Side-chain swaps in a minibinder against a DUF3885 domain-containing protein

The target, a DUF3885 domain-containing protein from Gammaproteobacteria, or possibly one domain of it, has the sequence: MESIKLEKPVYYNNEFALRFELGPPDVDLWIDREQEVINEKYFNIASERAISIFNSAFISSDEIKICYQIFSDGRKKIKKGDYFFKIFNDLMGKQIEFTEHRDIYSEALERKAYCLKRVTISGLFTSELDVKKMIETLINSDFGIRGPNLRGELYIVNCTKGLVFHIYDDRGMDIASKSKDSLEPIYHEQNKLLLGYDKKHMDSLFS

The starting design, a helical minibinder of 72 residues, has the sequence: MTLEEFLDRLEEKYGDNEEFRELIRRLKPDSPRDRSRFLKSPEFHDFLKANGEDPEEADKYGALVKEAYKGR

Predicted structure:
């Protein structure tokens, strides 16, 4: 079975994909932009939307894999004490694999040491996730004063249904699959949240 | 090439492009955080692919910018 590509933008790097709006553009992100006072309503809506979409793509018994990735100058690494691991209550018996992906863009960035560092946790079930905590953490990612927070990218792979779930920030997310059938129920259930910019294309594939 | 050289190239090549200007106006890359958000955005990546460019370089620069401001 060919694996789903865990590469940004997930939408373009996989044969079938959906894009969703999270943080609504008609709700101000800032109460006061100059003083950097954030509008909690914006973030609450983003999280609620992401949780709703997650529930359309995952059920408790689905087997999942979590892939967390950071960009590194060659020295930064994913440490076992990092907050990423504190999202999970218990990893006993799970397979945890650290990998490194070098040199894809070292010439473009003029730094041979630049790489992507990854940790993949396998053998999880959806019921083992604190979904709210995980999603809120991802939604905060670009706003360092908000906690909890993660530095890197996180891909949630539904091994049972054959799809990948990727929140790229507070503004939006992608779900991709090798199978149109896996995405079709999500397309219909979450149609109102499909990103308007890409709606016509998705309609042509799924309607 | 450096981040500044990459950004200068984009402005030189696409500064008068209406879709690019709309992305800049909407995403407002005025701070390190907002610049990182622009470079990592799927909308910008889609624009790059549509214009024959590879978005992975922009993603790497966006990640680099994010590392710098979140390292505090």
């Amino acid at each position: 079975m060919e694996s789903i590509k865990l590469e940004k933008p997930v939408y373009y790097n996989n044969e079938f994909a959906l894009r969703f709006e999270l943080g609504p553009p008609d709700v101000d992100l800032w109460i006061d932009r100059e003083q950097e006072v954030i509008n909690e309503k914006y973030f609450n809506i983003a999280s609620e939307r992401a949780i709703s979409i997650f529930n359309s793509a995952f059920i408790s018994s689905d087997e999942i894999k979590i892939c967390y990735q950071i960009f590194s100058d060659g020295r930064k690494k994913i440490k076992k004490g990092d907050y990423f691991f504190k999202i999970f209550n218990d990893l006993m018996g799970k397979q945890i694999e650290f990998t490194e992906h070098r040199d894809i863009y070292s010439e473009a960035l003029e730094r041979k040491a630049y790489c992507l560092k990854r940790v993949t946790i396998s053998g999880l079930f959806t019921s083992e996730l604190d979904v709210k905590k995980m999603i809120e953490t991802l939604i905060n990612s670009d706003f360092g004063i908000r906690g909890p927070n993660l530095r890197g990218e996180l891909y949630i792979v539904n091994c049972t249904k054959g799809l990948v779930f990727h929140i790229y920030d507070d503004r939006g997310m992608d779900i991709a699959s090798k199978s149109k059938d896996s995405l079709e129920p999500i397309y219909h259930e979450q149609n109102k949240l499909l990103l308007g910019y890409d709606k016509k294309h998705m309609d042509s594939l799924f309607s | 090439m450096t981040l500044e050289e990459f950004l200068d190239r984009l402005e030189e090549k696409y500064g008068d492009n209406e879709e690019f200007r709309e992305l800049i106006r909407r995403l407002k890359p005025d701070s390190p955080r907002d610049r990182s958000r622009f470079l990592k955005s799927p909308e910008f990546h889609d624009f790059l692919k549509a214009n024959g460019e590879d978005p992975e370089e922009a993603d790497k620069y966006g990640a680099l910018v994010k590392e710098a401001y979140k390292g505090r």

The site mixes charged and aromatic side chains. From helix 3 of the binder, R37 forms salt bridges with target D142 and D170 and lies against target F143 and R171. Binder R33 rests on target W30 and D142, while binder D34 pairs with the target's own R33. From helix 5, binder K66 also pairs with target D142, and binder K70 hydrogen-bonds to target N149 and the backbone of S141 and L150.

All structures and outcomes here are computed predictions, and no binding has been measured. Each round applies one or more swaps to the best binder so far, called the reference, which is initially the starting design.

The first round combines M1Y, Y69G and K70H. Once these swaps are introduced, the design is predicted to become a far weaker binder. In the reference, binder M1 and Y69 only graze the target, whereas K70 supplies hydrogen bonds. The variant cannot be placed reliably, so its contacts are unknown. Histidine may be too short to stand in for lysine, and glycine may loosen helix 5, but the effects cannot be separated.

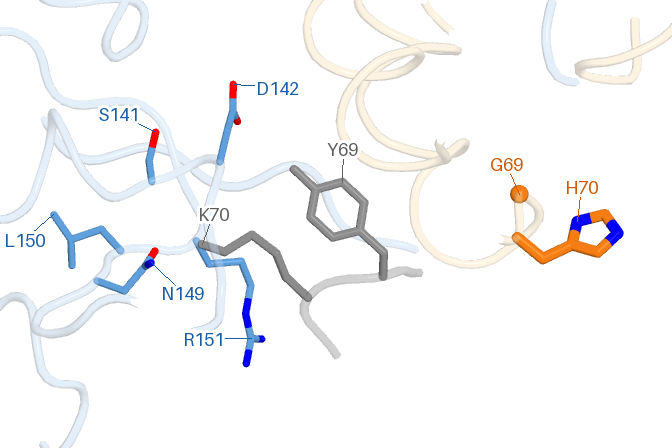
Binder swaps K70H and Y69G, laid onto the earlier pose near target S141, D142, N149, L150 and R151, with old side chains gray, new ones orange and target residues blue. Only one of the repeated predictions is pictured each time, with dashes for its possible hydrogen bonds; the discussion ignores those that don't recur across predictions.

The second round tries M1Y, H45D and E56D, and the predicted change in binding is a large decrease. Binder M1 only skims target E107 and A108, and neither H45 nor E56 has a lasting contact at this stage. No dependable pose emerges for the variant, and the old contacts do not explain why.

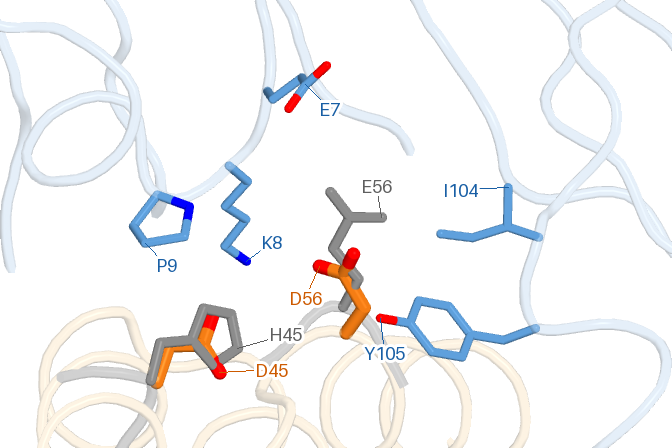
Binder swaps E56D and H45D, with target E7, K8, P9, I104 and Y105.

In the third round, introducing M1V, K28D and K66W lowers the binder's predicted affinity. Binder positions 1 and 28 have little or no contact before or after. At position 66, tryptophan still lies against target D142 but cannot form the lysine's salt bridge. The binder also shifts, and its K70 loses its hydrogen bonds. Replacing a charge partner with a bulky neutral ring is a plausible cause, although that swap is not tested alone.

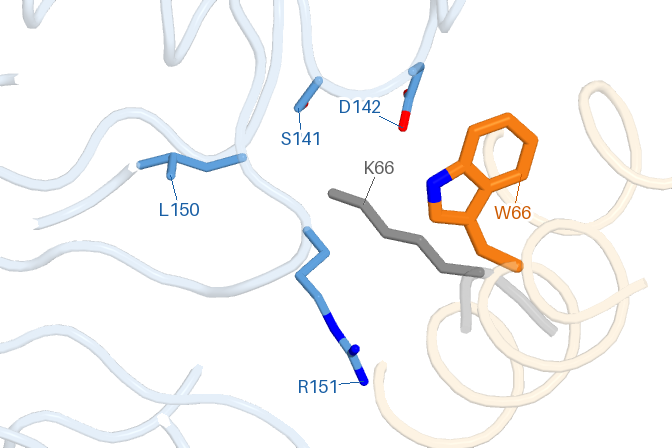
Binder swap K66W, with target S141, D142, L150 and R151.

The fourth round makes the single swap Y61L, and the variant's modelled affinity appears higher than that of the reference. The tyrosine, in helix 5, only brushes target A108, and the leucine has no persistent contact. The gains arise elsewhere: binder K40 forms a salt bridge with target D169, binder E43 meets target Y197, and binder D46 hydrogen-bonds to target Y12. The hydrogen bonds of binder K70 are lost, so they seem dispensable. Leucine may act indirectly, by changing how the helices settle on the site. Y61L is carried forward.

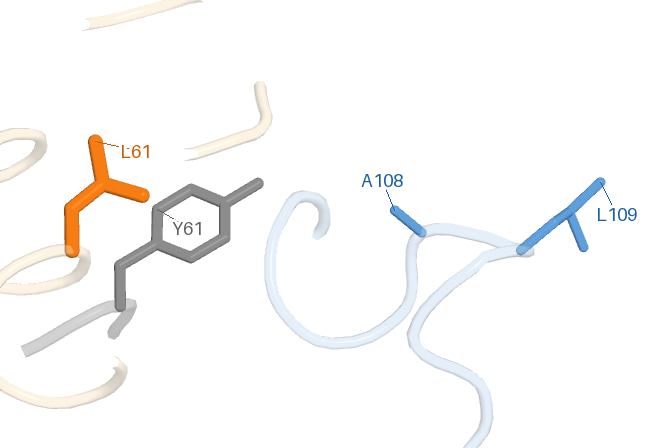
Binder swap Y61L, with target A108 and L109.

Once P42G is introduced in the fifth round, the design is expected to bind far more weakly. Binder P42, in helix 4, nestles against target R19, Y168 and L195, whereas the glycine variant has no trustworthy placement. Proline offers both a compact nonpolar ring and a restrained backbone. Glycine offers neither, so the loss probably reflects missing packing, added flexibility or both.

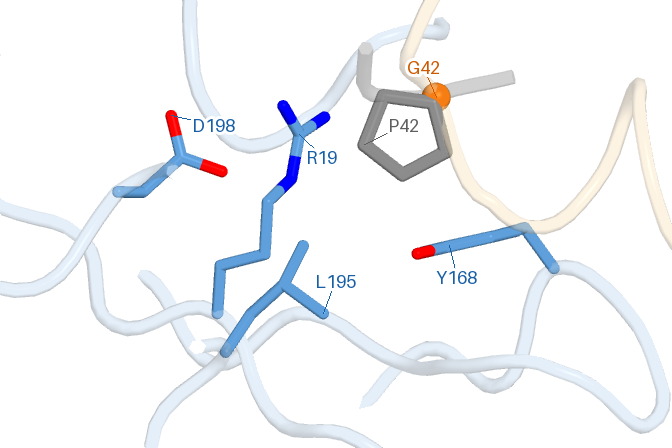
Binder swap P42G, laid onto the earlier pose near target R19, Y168, L195 and D198.

For K40D, K49W and P55M, tried in the sixth round, the computed change in binding is a steep fall. In the reference, binder K40 forms salt bridges with target D142 and D169, while binder K49 and P55 sit against target Y12. The variant's position on the target is unresolved. An aspartate at position 40 would face like charges and probably be repelled, though the larger side chains could also crowd Y12.

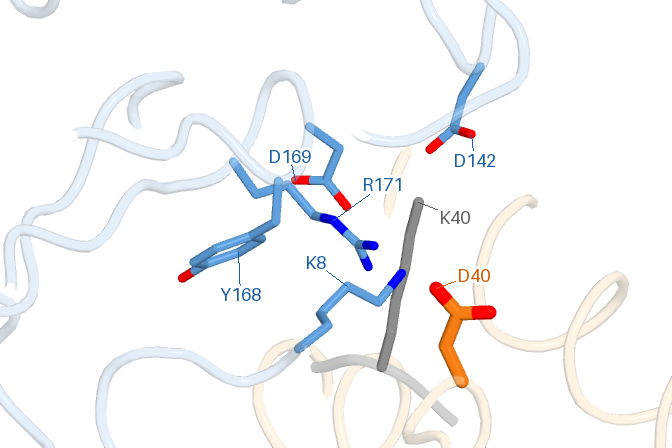
Binder swap K40D, with target K8, D142, Y168, D169 and R171.

Introducing R33K, D46N and A63I in the seventh round sharply lowers predicted affinity. Binder K33 stays against target F143 and hydrogen-bonds to the backbone of D142, but lacks the arginine's contact with W30. Binder N46 keeps the hydrogen bond to target Y12 and adds one to D198, while giving up a salt bridge with R19. Binder I63 newly reaches target Y105, and the bridge from binder K40 to target D169 disappears. The lost charge pairs and aromatic contact may outweigh the additions, but no single swap can be blamed.

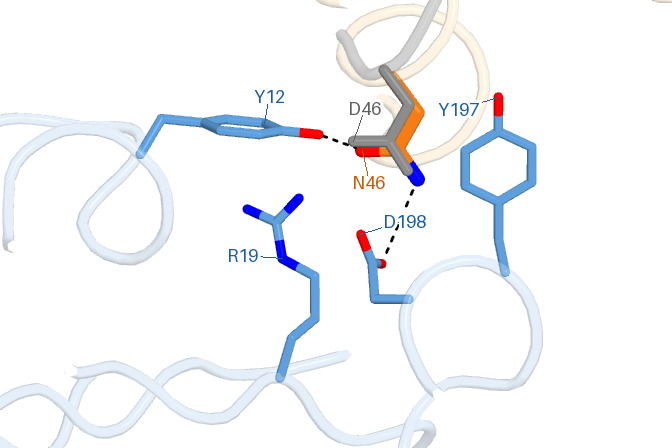
Binder swap D46N, with target Y12, R19, Y197 and D198.

The eighth round brings together D34L, H45N and K70R, and the variant's computed affinity appears far below that of the reference. Beforehand, binder D34 pairs with target R33, binder H45 leans on target P9, and binder K70 just reaches target R151. The variant yields no reliable pose. Leucine cannot preserve the salt bridge, and asparagine offers proline less surface than a histidine ring does, so either swap could contribute.

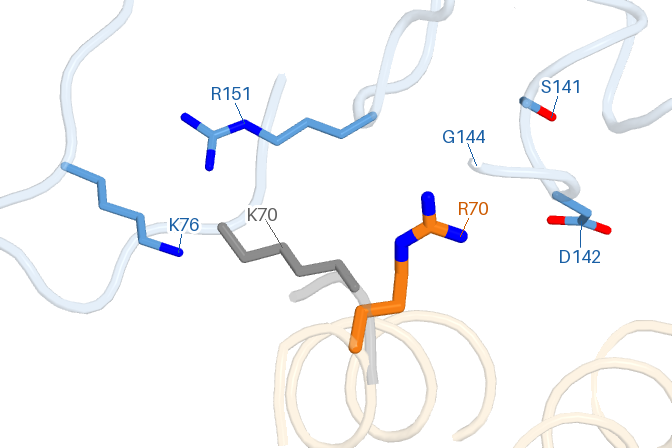
Binder swap K70R, laid onto the earlier pose near target K76, S141, D142, G144 and R151.

With R33K, E56R and D59E in place in the ninth round, the design becomes a much weaker binder in the prediction. Binder E59 preserves the salt bridge with target K8 and also contacts P9. Binder R56 removes a like-charge approach to target E7 but only skims Y12 and N13. Binder K33 loses target W30 and makes only glancing contact with D142 and F143. The binder moves, and its K66 loses a hydrogen bond to the backbone of target S141. Both variants carrying R33K lose W30 and fare badly, which suggests, without proving, that arginine's broad, flat end suits this aromatic patch.

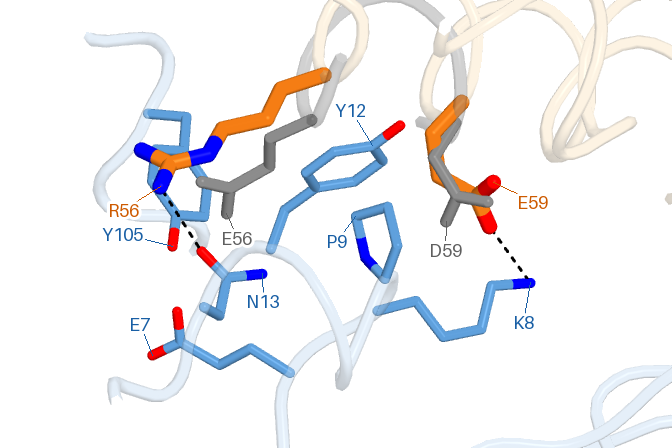
Binder swaps E56R and D59E, with target E7, K8, P9, Y12, N13 and Y105.

The tenth round tests S41D alone, and the modelled effect on binding is a large decrease. Binder S41 lies in the loop between helices 3 and 4, in faint contact with target R171, and the variant cannot be positioned with any certainty. The contacts do not explain this, since an acid might be expected to suit a nearby arginine. Serine may instead help shape the turn leading into binder P42.

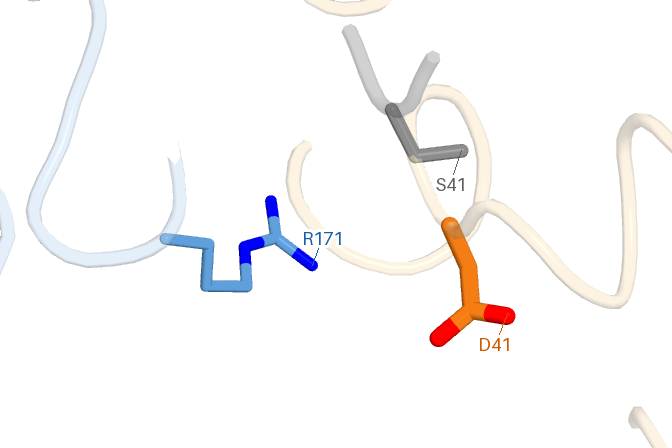
Binder swap S41D, with target R171.

In the eleventh round, introducing K40R, K60E and K70Q raises the binder's predicted affinity. Binder R40 keeps the salt bridges with target D142 and D169, despite lying near the positive R171. Binder E60 gives up the lysine's bridge with target D103. Binder Q70 hydrogen-bonds to the backbone of target S141, where the lysine had only grazed R151. Meanwhile, binder K66 moves its hydrogen bond from the backbone of S141 to the side chain and settles against D142. A better-fitting polar network around these target residues may account for the gain, though the credit cannot be divided. All three swaps enter the reference.

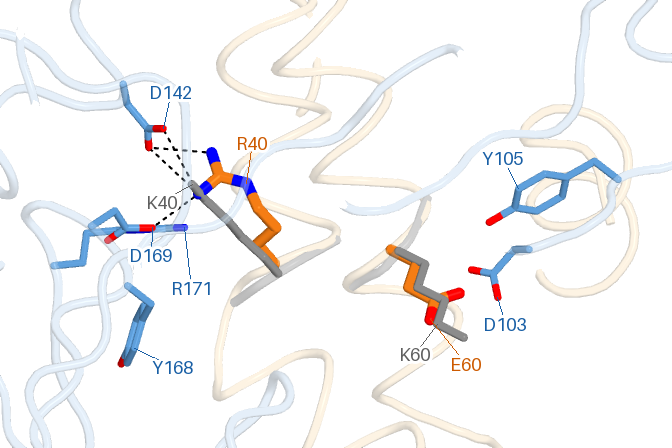
Binder swaps K40R and K60E, with target D103, Y105, D142, Y168, D169 and R171.

The twelfth round combines D59E, E67Y and Y69F, and the variant's predicted affinity seems about the same as that of the reference. Binder E59 again holds the bridge with target K8. Binder Y67 exchanges salt bridges with target K76 and R151 for contact with the ring of F71. Binder F69 lies more fully against target D142, while binder K66 loses its packing there. The changes may offset one another or may each be small, and none is retained from this round.

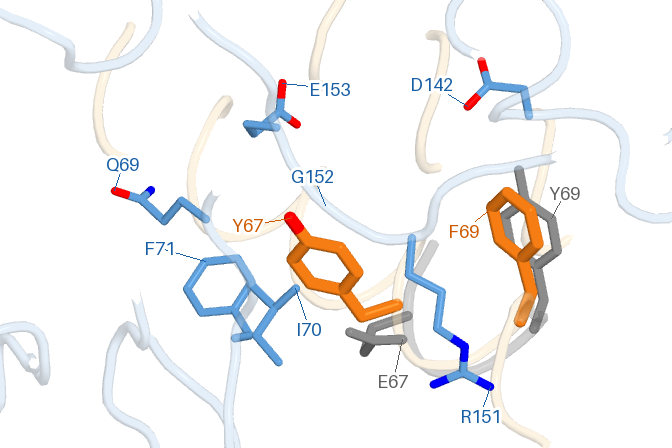
Binder swaps E67Y and Y69F, with target residues including F71, D142 and R151.

Once D8R, E67Y and G71N are introduced in the thirteenth round, the design is predicted to become a tighter binder. Position 8, in helix 1, has no stable target contact with either side chain. Binder Y67 again trades salt bridges for target F71. Where the glycine only brushed target R151, binder N71 hydrogen-bonds to target K76 and makes a backbone hydrogen bond with R111. Binder L64 also gains contact with target S106, and binder A68 with target L109 and R111. Since the previous combination containing E67Y brought no gain, N71 may be helping to seat the end of helix 5, alone or with the tyrosine. All three swaps are carried forward.

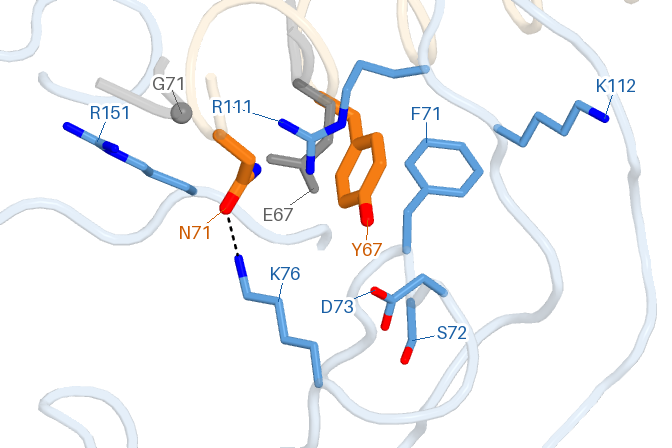
Binder swaps E67Y and G71N, with target residues including F71, K76, R111 and R151.

For D46E, in the fourteenth round, the predicted change in binding is a large drop. Like the aspartate, binder E46 hydrogen-bonds to target Y12 and lies near the negative D198, and it also presses against Y12 and Y197. Elsewhere, binder K66 loses its hydrogen bond to target S141, binder R40 approaches the positive target K8, and packing along helix 5 is rearranged. The local contacts do not account for so large a loss. The extra methylene group may push helix 4 enough to disturb the wider interface.

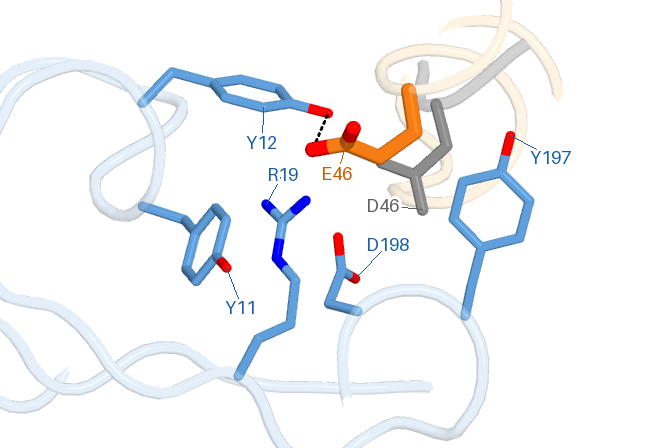
Binder swap D46E, with target Y11, Y12, R19, Y197 and D198.

Introducing L64H in the fifteenth round lowers the binder's modelled affinity. The leucine, in helix 5, fits against target F71, S106 and A108. Histidine keeps F71, otherwise contacts target Y105, L109 and Y114, and hydrogen-bonds to D103. Binder Y67 gains a hydrogen bond to the backbone of target D73, but binder N71 loses its bond with target R111, and binder K66 and A68 lose packing against target S141 and L109, respectively. The polar ring probably seats the helix less well than leucine, despite the new hydrogen bonds.

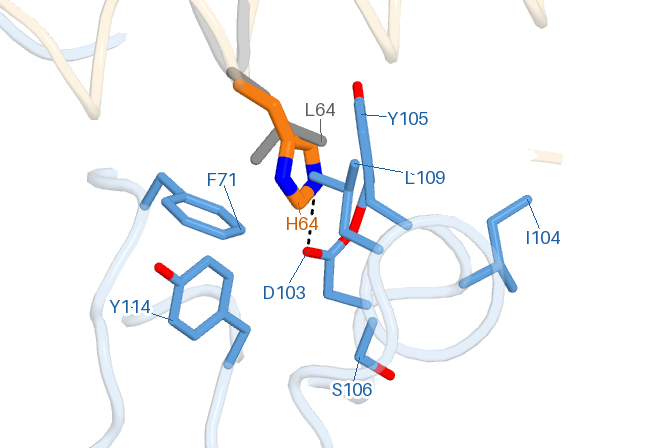
Binder swap L64H, with target residues including F71, D103, Y105, S106, L109 and Y114.

The best design overall is that of the thirteenth round, which carries D8R, K40R, K60E, Y61L, E67Y, K70Q and G71N and is predicted to bind far better than the starting design. Its sequence is: MTLEEFLRRLEEKYGDNEEFRELIRRLKPDSPRDRSRFLRSPEFHDFLKANGEDPEEADELGALVKYAYQNR

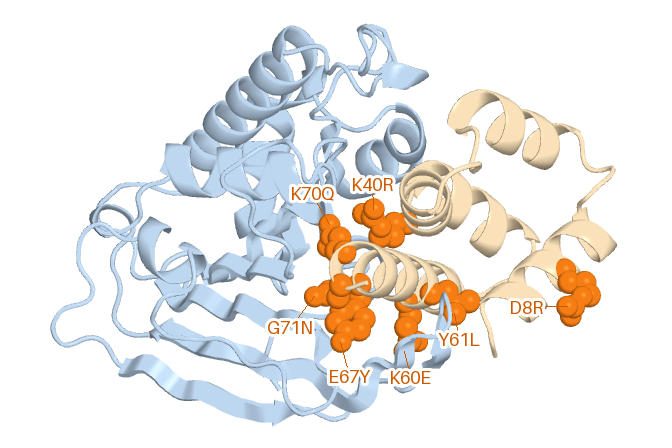
The whole final complex, with the target pale blue, the binder pale orange and the side chains that differ from the start as orange spheres.

The predictions favor a binder that presents positive side chains to the acidic patch formed by target D142, D169 and D170. Binder R37, R40 and K66 fill this role, although R37 is never varied. Nearby, arginine at binder position 33 covers target W30 and F143, and aspartate at 34 pairs with target R33. The clearest evidence comes from single swaps, which favor serine over aspartate at binder position 41, proline over glycine at 42, aspartate over glutamate at 46, leucine over tyrosine at 61 and leucine over histidine at 64.

Along helix 5, the favored arrangement places an acid at binder position 59 beside target K8, hydrophobic side chains at 64 and 67 against target F71, and neutral amides at 70 and 71 to hydrogen-bond with target S141 and K76. Support for positions 67, 70 and 71 comes only from combined swaps, as does the case against an acid at 40, lysine at 33 or tryptophan at 66. Above all, the predictions favor leaving binder S41, P42 and D46 intact, since each swap tried alone at these positions, even one that preserves charge, costs a great deal of computed affinity.